A tyrosine on a strand of nuclear transport factor 2 offers a binder two things at once: an aromatic ring to pack against and a backbone free to form hydrogen bonds. With the neighboring helices and loops, it makes up the site for the nanobody examined here. All structures and outcomes are computed, and none has been confirmed by experiment.

Target sequence: MDMLNPQFEEIGKEFVNHYFQCFNTGRNELAALYKDISMMSFENDQCRGTSQIIERLNKLPQTVVHKCLSLDIQPTPNNGILILVCGDIIIEENKPLKFCRTFHLCPLPSGGYFIFNDLFRFCIS

Starting nanobody: EVQLVESGGGLVQPGRSLTLSCAASGFDFSKYAMGWYRQAPGKQRELVAAIYSSRATYADSVKGRFTISRDNAKNSIYLQMNSLRPEDTALYYCARHSLFGGSEKDIVWGQGTQVTVSS

A model of the two together, with the target as the first chain:
């Protein structure tokens, strides 16, 4: 019984591209990536479930650009995928700030994935 | 325009085999998970098998008998159905799933192809 996803790296890369493209072009559509059991920590704010998560993300200004500079991807048990993203976040044409974000993707019966855990921090340089 | 066209359904005797095909167009085929669903008379539509790249998943009722595969060069998926039983009788639908997330309203459905397993 193989509980690890052999395609974890390619799927993780595709996910990161998808997530941050949606963030820039249709932030409310990110709701489809989360479930009631999902949890996001955004700095010190803990959010549970799609409604709270999207509400927190929408407190950011409308124009937010992510530049993903480094990416670490590992498989987790039960065909999950753990992703660490580090890079620059640019809010409303202000100077870039460093960020890191961790996603834990869990499989759906459809063969797709949802975000089970999501951790975001601005990073001190 | 996104289109999914199923073929290969028919009447078949119990214990025999059948292959379903689904041809896809109008989207970047390799970027999506694809699946087969079925709906028997009076039942709700159920997932039979799903595939992304080379990773396949199956409903328990068909494990070991059915095999899903995909050919990205032909933008197609297939369902090889072996050891067919009368309870496999259903309208079989090809479906395109988002690889990330999963709202039912985001699923693109084909028109279906009928499989009937009887003597």
């Amino acid at each position: 019984m193989d509980m690890l996803n052999p395609q974890f790296e390619e799927i993780g890369k595709e996910f990161v591209n998808h997530y941050f493209q949606c963030f820039n072009t249709g932030r409310n559509e990110l709701a489809a990536l989360y479930k009631d059991i999902s949890m996001m920590s955004f700095e010190n704010d803990q959010c549970r479930g799609t409604s709270q998560i999207i509400e927190r993300l929408n407190k950011l200004p409308q124009t937010v650009v992510h530049k993903c500079l480094s990416l670490d991807i590992q498989p987790t048990p039960n065909n999950g995928i753990l992703i660490l993203v580090c890079g620059d976040i640019i809010i409303e044409e202000n100077k870039p700030l460093k960020f890191c974000r961790t996603f834990h993707l869990c499989p759906l019966p459809s063969g797709g994935y949802f975000i089970f855990n999501d951790l975001f921090r601005f990073c001190i340089s | 325009e996104v289109q999914l066209v199923e073929s290969g359904g028919g009447l078949v005797q119990p214990g025999r085999s059948l292959t379903l095909s689904c041809a896809a167009s109008g989207f970047d085929f390799s970027k999506y998970a694809m699946g087969w669903y079925r709906q028997a008379p009076g039942k709700q539509r159920e997932l039979v098998a799903a595939i992304y790249s080379s990773r396949a998943t199956y409903a328990d009722s068909v494990k070991g008998r059915f095999t899903i595969s995909r050919d990205n060069a032909k933008n197609s998926i297939y369902l090889q159905m072996n050891s067919l039983r009368p309870e496999d009788t259903a309208l079989y639908y090809c479906a395109r799933h988002s690889l990330f997330g999963g709202s039912e309203k985001d699923i693109v459905w084909g028109q279906g192809t009928q499989v009937t397993v009887s003597s």

That tyrosine is the target's Tyr113. In CDR3, the nanobody's third binding loop, Leu99 and Gly101 pair with its backbone, while Phe100 lies against it and the adjacent helix. CDR2 reaches the target's Gln7, Ile11, Asn79, Pro109 and Ser110, and Lys31 of CDR1 forms a salt bridge with target Glu14. Each candidate is compared with its parent, the best design so far.

## Candidate 1: G102I

Gly102 in CDR3 only grazes the target's Ala32 and Leu108. The prediction for G102I places it about level with the parent.

Isoleucine pairs with the backbone of target Ala32 and rests against Ala32, Lys35 and Leu108. The added contact may be offset by lost flexibility, and the substitution is not kept.

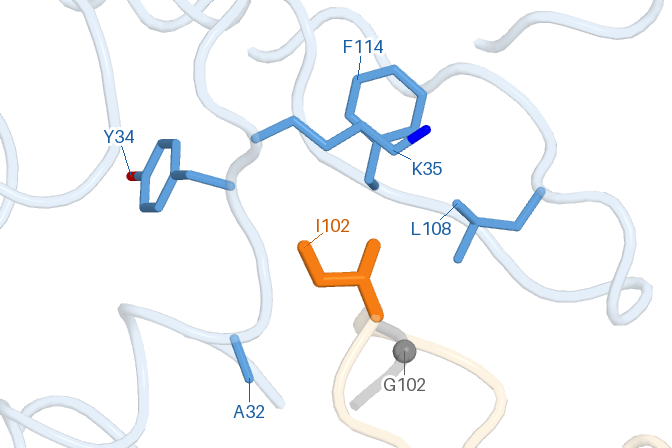
G102I near target Ala32, Lys35 and Leu108, with the old side chain gray, the new one orange and target residues blue. Here and below, any dashes link polar atoms that lie close in one sampled model; some don't hold up in repeat predictions, and the text doesn't count them.

## Candidate 2: T57N+G101D

Thr57 in CDR2 hydrogen-bonds to the backbone of target Pro109, and the binder's Gly101 to that of target Tyr113. Adding T57N+G101D is expected to make binding far tighter, and this candidate becomes the parent.

Asn57 preserves the Pro109 bond, whereas Asp101 gives up the Tyr113 bond and only brushes the target. The gains lie farther along CDR3. The Gly102 backbone bonds to target Lys35, and Glu104 meets target Leu108 and bonds to the Ser110 backbone, which the binder's His97 releases. The loop may have settled into a better arrangement, but neither substitution can be credited alone.

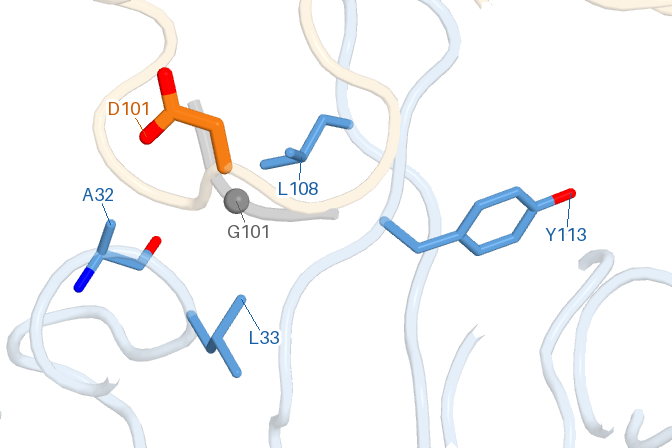
G101D beside target Ala32, Leu33, Leu108 and Tyr113.

## Candidate 3: G102V

In the new parent, the backbone of Gly102 bonds to target Ala32 and Lys35. When G102V is modeled, it appears to impair binding severely.

Valine retains the Ala32 bond and contacts the target's Ala32, Tyr34, Lys35, Leu108 and Phe114. However, the Lys35 bond disappears, and the binder's Glu104 leaves target Leu108 and Ser110. Isoleucine is tolerated beside Gly101, so the loop may depend on Gly102 only once its other glycine is gone.

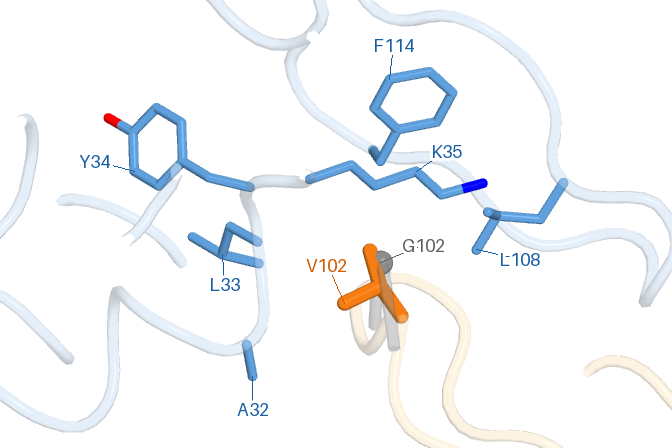
G102V among target Ala32, Tyr34, Lys35, Leu108 and Phe114.

## Candidate 4: H97A

His97, at the start of CDR3, rests on target Ser110. Here H97A sharply lowers predicted binding.

Alanine hardly reaches Ser110, and the binder's Arg55 loses a hydrogen bond to target Asn79. The histidine ring probably fills space against the target loop that a methyl group cannot.

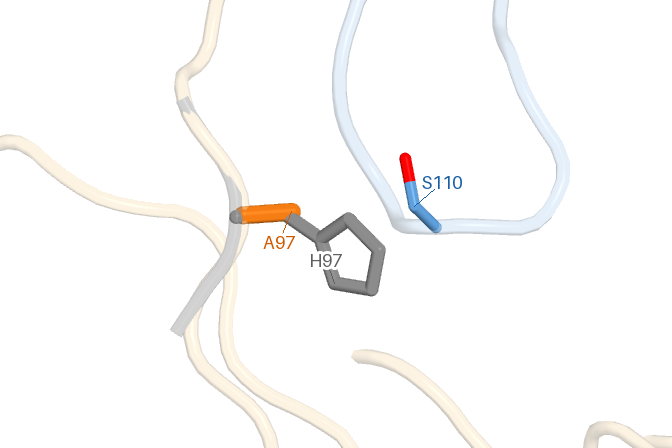
H97A next to target Ser110.

## Candidate 5: L99K

The binder's Leu99 both pairs with the backbone of target Tyr113 and packs against that residue. Computed binding for L99K falls below that of the parent.

Lysine keeps the backbone bond and adds a salt bridge to target Glu14, while the binder's Tyr52 gains contacts with Glu14 and Tyr113. Position 99 no longer packs against Tyr113, however, which suggests that nonpolar contact is worth more here than another charge pair.

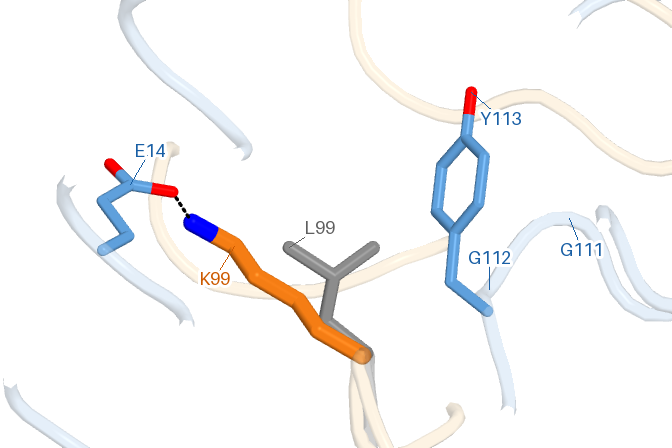
L99K with target Glu14, Gly111, Gly112 and Tyr113.

## Candidate 6: G102V+K105S

Within CDR3, Gly102 bonds to target Ala32 and Lys35, whereas Lys105 has no lasting contact. Introducing G102V+K105S is predicted to make binding much weaker.

Ser105 also stays clear of the target. Valine again gains packing and forfeits the Lys35 bond. Since G102V alone is very costly, it probably accounts for the loss, which K105S does not repair.

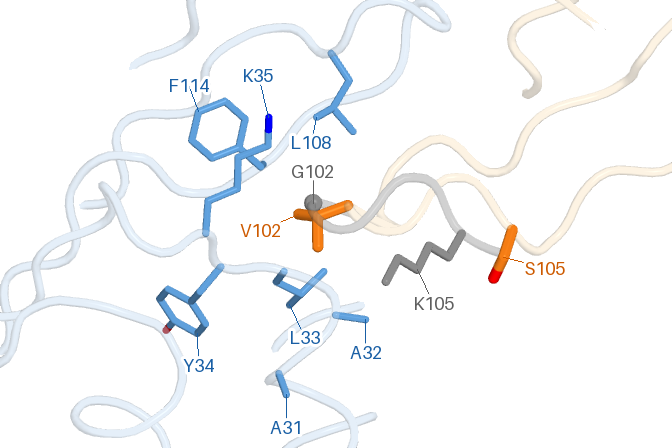
G102V+K105S, with target residues including Ala32, Tyr34, Lys35 and Phe114.

## Candidate 7: D28T

Asp28 in CDR1 makes no consistent contact with the target. The modeled substitution, D28T, appears to leave binding essentially unaffected and is not carried forward.

Threonine finds no partner either. The bond from binder Arg55 to target Asn79 is lost without evident cost, so it probably matters little, here or in H97A.

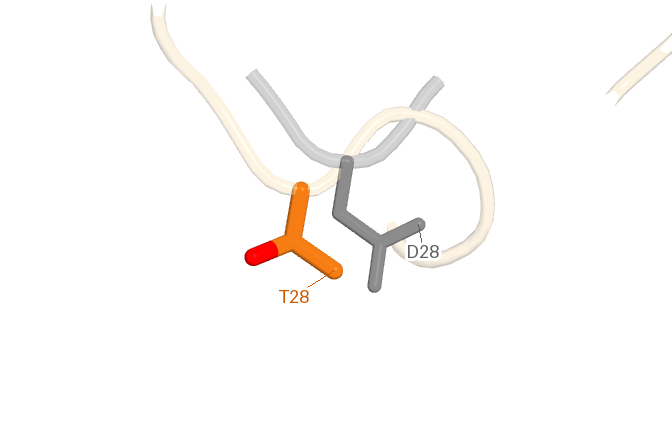
D28T, with no target residue near enough to draw.

## Candidate 8: H97L+D101V

The binder's His97 lies against target Ser110, and its Asp101 skims target Ala32, Leu108 and Tyr113. Here H97L+D101V greatly lowers computed binding.

No reliable pose emerges, so contacts cannot explain the result. Losing the histidine is a plausible cause, given H97A, but the valine may also contribute.

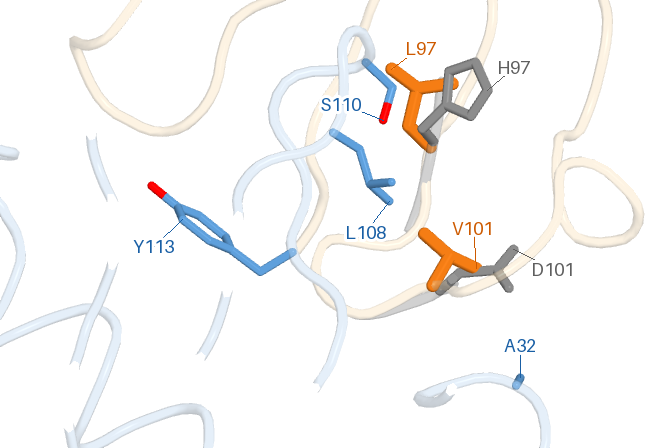
H97L+D101V with target Ala32, Leu108, Ser110 and Tyr113.

## Candidate 9: D101Y+G102D

In the parent, Asp101 touches the target lightly, while Gly102 holds target Ala32 and Lys35 through its backbone. Prediction places D101Y+G102D far below the parent.

Tyr101 hydrogen-bonds to target His18 and packs against His18, Ala32 and Leu33, and Asp102 forms a salt bridge with target Lys35. Yet both backbone bonds of position 102 vanish. The binder's Glu104 also loses its hold on target Leu108 and Ser110, although His97 regains its Ser110 bond. The new contacts seem to come at the expense of a better loop arrangement.

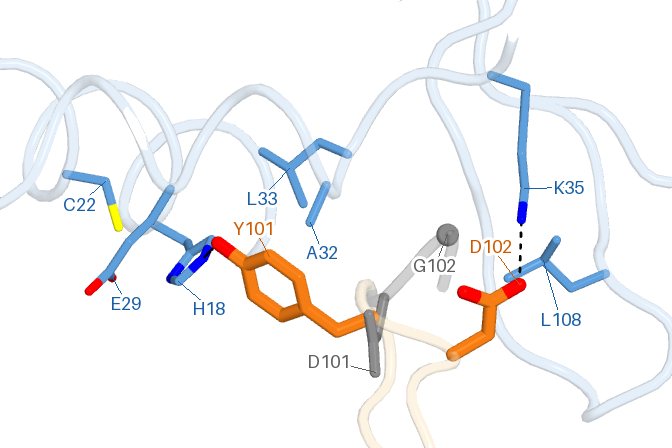
D101Y+G102D near target His18, Ala32 and Lys35, with the old binder laid onto the new pose.

## Candidate 10: L99M+G102W

The binder's Leu99 engages target Tyr113, and its Gly102 engages target Ala32 and Lys35. Adding L99M+G102W is expected to weaken binding greatly.

The nanobody cannot be placed with confidence. Tryptophan in place of glycine is the more drastic change and the likelier cause, but the two effects are not separated.

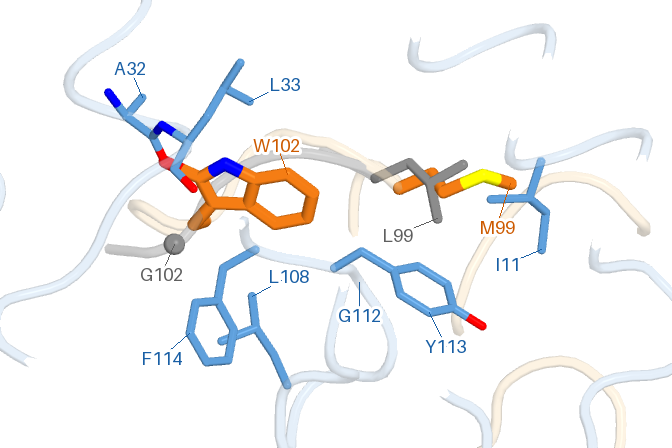
L99M+G102W with target residues including Ile11, Ala32, Leu108 and Tyr113.

## Candidate 11: Y52D

Tyr52 in CDR2 leans on target Ile11. As modeled, Y52D appears to impair binding severely.

The pose is too uncertain for contacts to be assigned. A short, charged side chain is presumably a poor replacement for an aromatic ring beside a nonpolar residue.

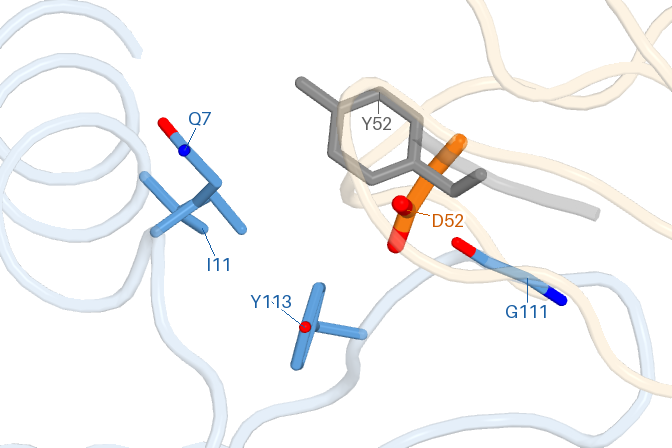
Y52D with target Gln7, Ile11, Gly111 and Tyr113.

## Candidate 12: G102T

This substitution puts a small polar side chain on the binder's Gly102, whose backbone bonds to target Ala32 and Lys35. Here G102T lowers predicted binding.

Threonine bonds to the backbones of target Ala32 and Tyr34 and contacts Lys35 and Phe114. The Lys35 bond is lost, as are links from binder Glu104 to target Leu108 and Ser110. The hydroxyl may repay part of that cost, which would explain a smaller loss than with valine.

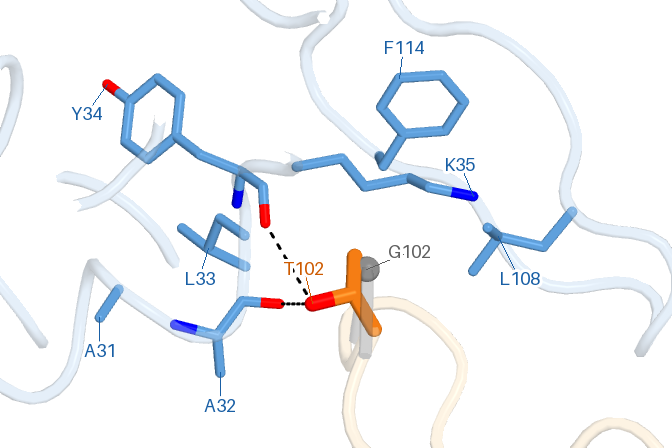
G102T among target Ala32, Tyr34, Lys35 and Phe114.

## Candidate 13: F100L

Phe100 in CDR3 nestles among the target's Ile11, Glu14, Phe15, His18 and Tyr113. The calculation puts F100L far below the parent.

No trustworthy pose is found. Leucine is also nonpolar, so this pocket probably calls for the size and flat face of a ring.

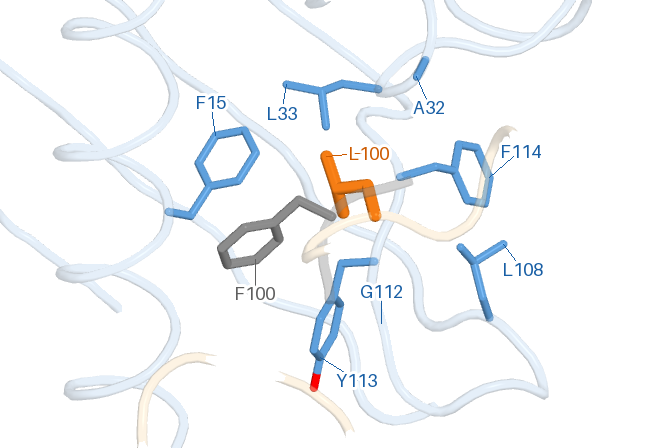
F100L with target residues including Phe15, Leu33 and Tyr113.

## Candidate 14: G102Q

A long, flexible side chain now replaces the binder's Gly102, the partner of target Ala32 and Lys35. Adding G102Q is predicted to make binding weaker.

Glutamine keeps the Ala32 bond, touches target Leu108 and bonds to the Tyr113 backbone. The Lys35 bond again disappears, and binder Glu104 loses its Leu108 contact and Ser110 backbone bond. The difficulty therefore seems to extend beyond side chains that branch near the backbone.

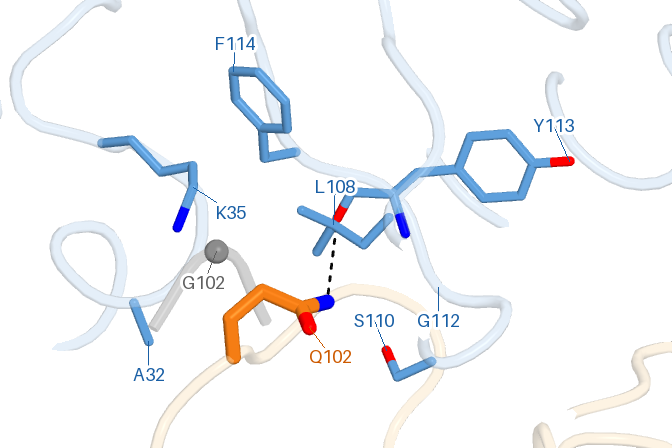
G102Q near target Ala32, Lys35, Leu108 and Tyr113.

## Candidate 15: S53G+G102P

Ser53 in CDR2 contacts target Gln7, and Gly102 in CDR3 bonds to target Ala32 and Lys35. Modeled together, S53G+G102P appear to impair binding greatly.

Gly53 scarcely reaches Gln7. Pro102 touches Ala32 but makes neither backbone bond, and the binder's Leu99 and Glu104 lose their packing against target Tyr113 and Leu108, respectively. Proline is rigid and lacks an amide hydrogen, so it may distort the loop, although S53G could share the blame.

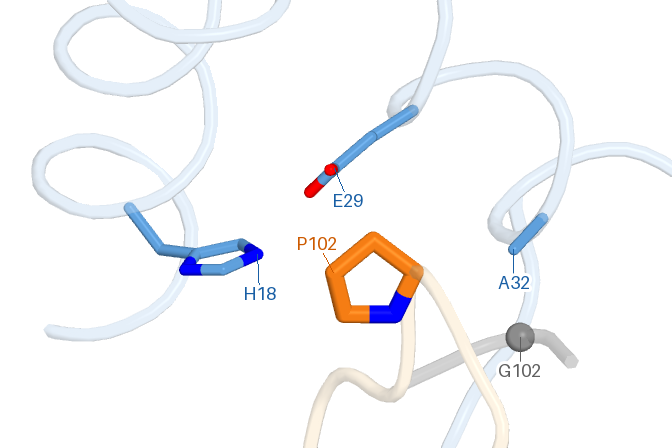
G102P near target His18, Glu29 and Ala32, with the old binder laid onto the new pose.

## Candidate 16: A33P

Ala33 in CDR1 sits against target Gly111. Here A33P raises predicted binding, and the substitution is kept.

Proline touches the same glycine, so no new partner explains the gain. Its ring may fit more closely or steady a backbone that already has a suitable shape.

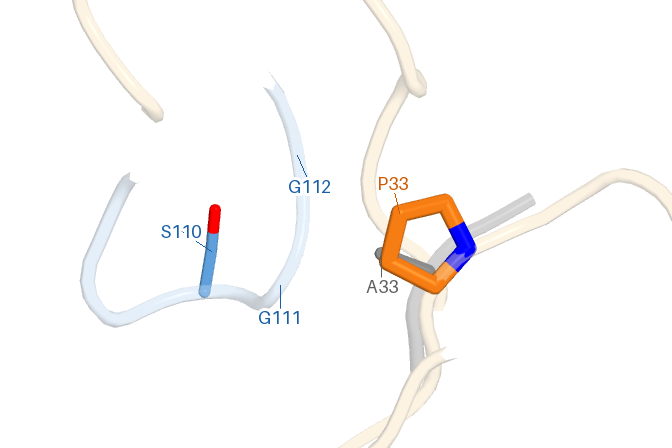
A33P beside target Ser110, Gly111 and Gly112.

## The resulting design

The best design carries A33P+T57N+G101D. It has a confidently modeled interface and is predicted to bind far better than the starting nanobody.

Final sequence: EVQLVESGGGLVQPGRSLTLSCAASGFDFSKYPMGWYRQAPGKQRELVAAIYSSRANYADSVKGRFTISRDNAKNSIYLQMNSLRPEDTALYYCARHSLFDGSEKDIVWGQGTQVTVSS

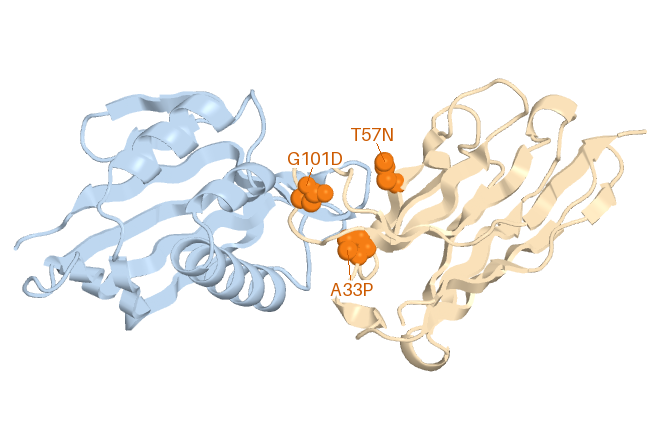
The final complex, with the target pale blue, the binder pale orange and side chains that differ from the start shown as orange spheres.

The predictions favor a binder with a nonpolar core: aromatic Phe100 between the target's helix and Tyr113, Leu99 against that same tyrosine, and aromatic Tyr52 on target Ile11. Around the target's turn from Leu108 to Gly111, they favor the rings of Pro33 and His97 and the hydrogen bonds of Glu104. The binder's Asn57 and Asp101 are supported only as a pair.

With that pair present, the predictions favor glycine at binder position 102, its backbone bonded to target Ala32 and Lys35. They argue against adding a side chain there, shrinking the rings at positions 52, 97 and 100, or trading the packing of Leu99 for a salt bridge. On this target, extra contacts do not appear to repay the loss of those CDR3 already makes.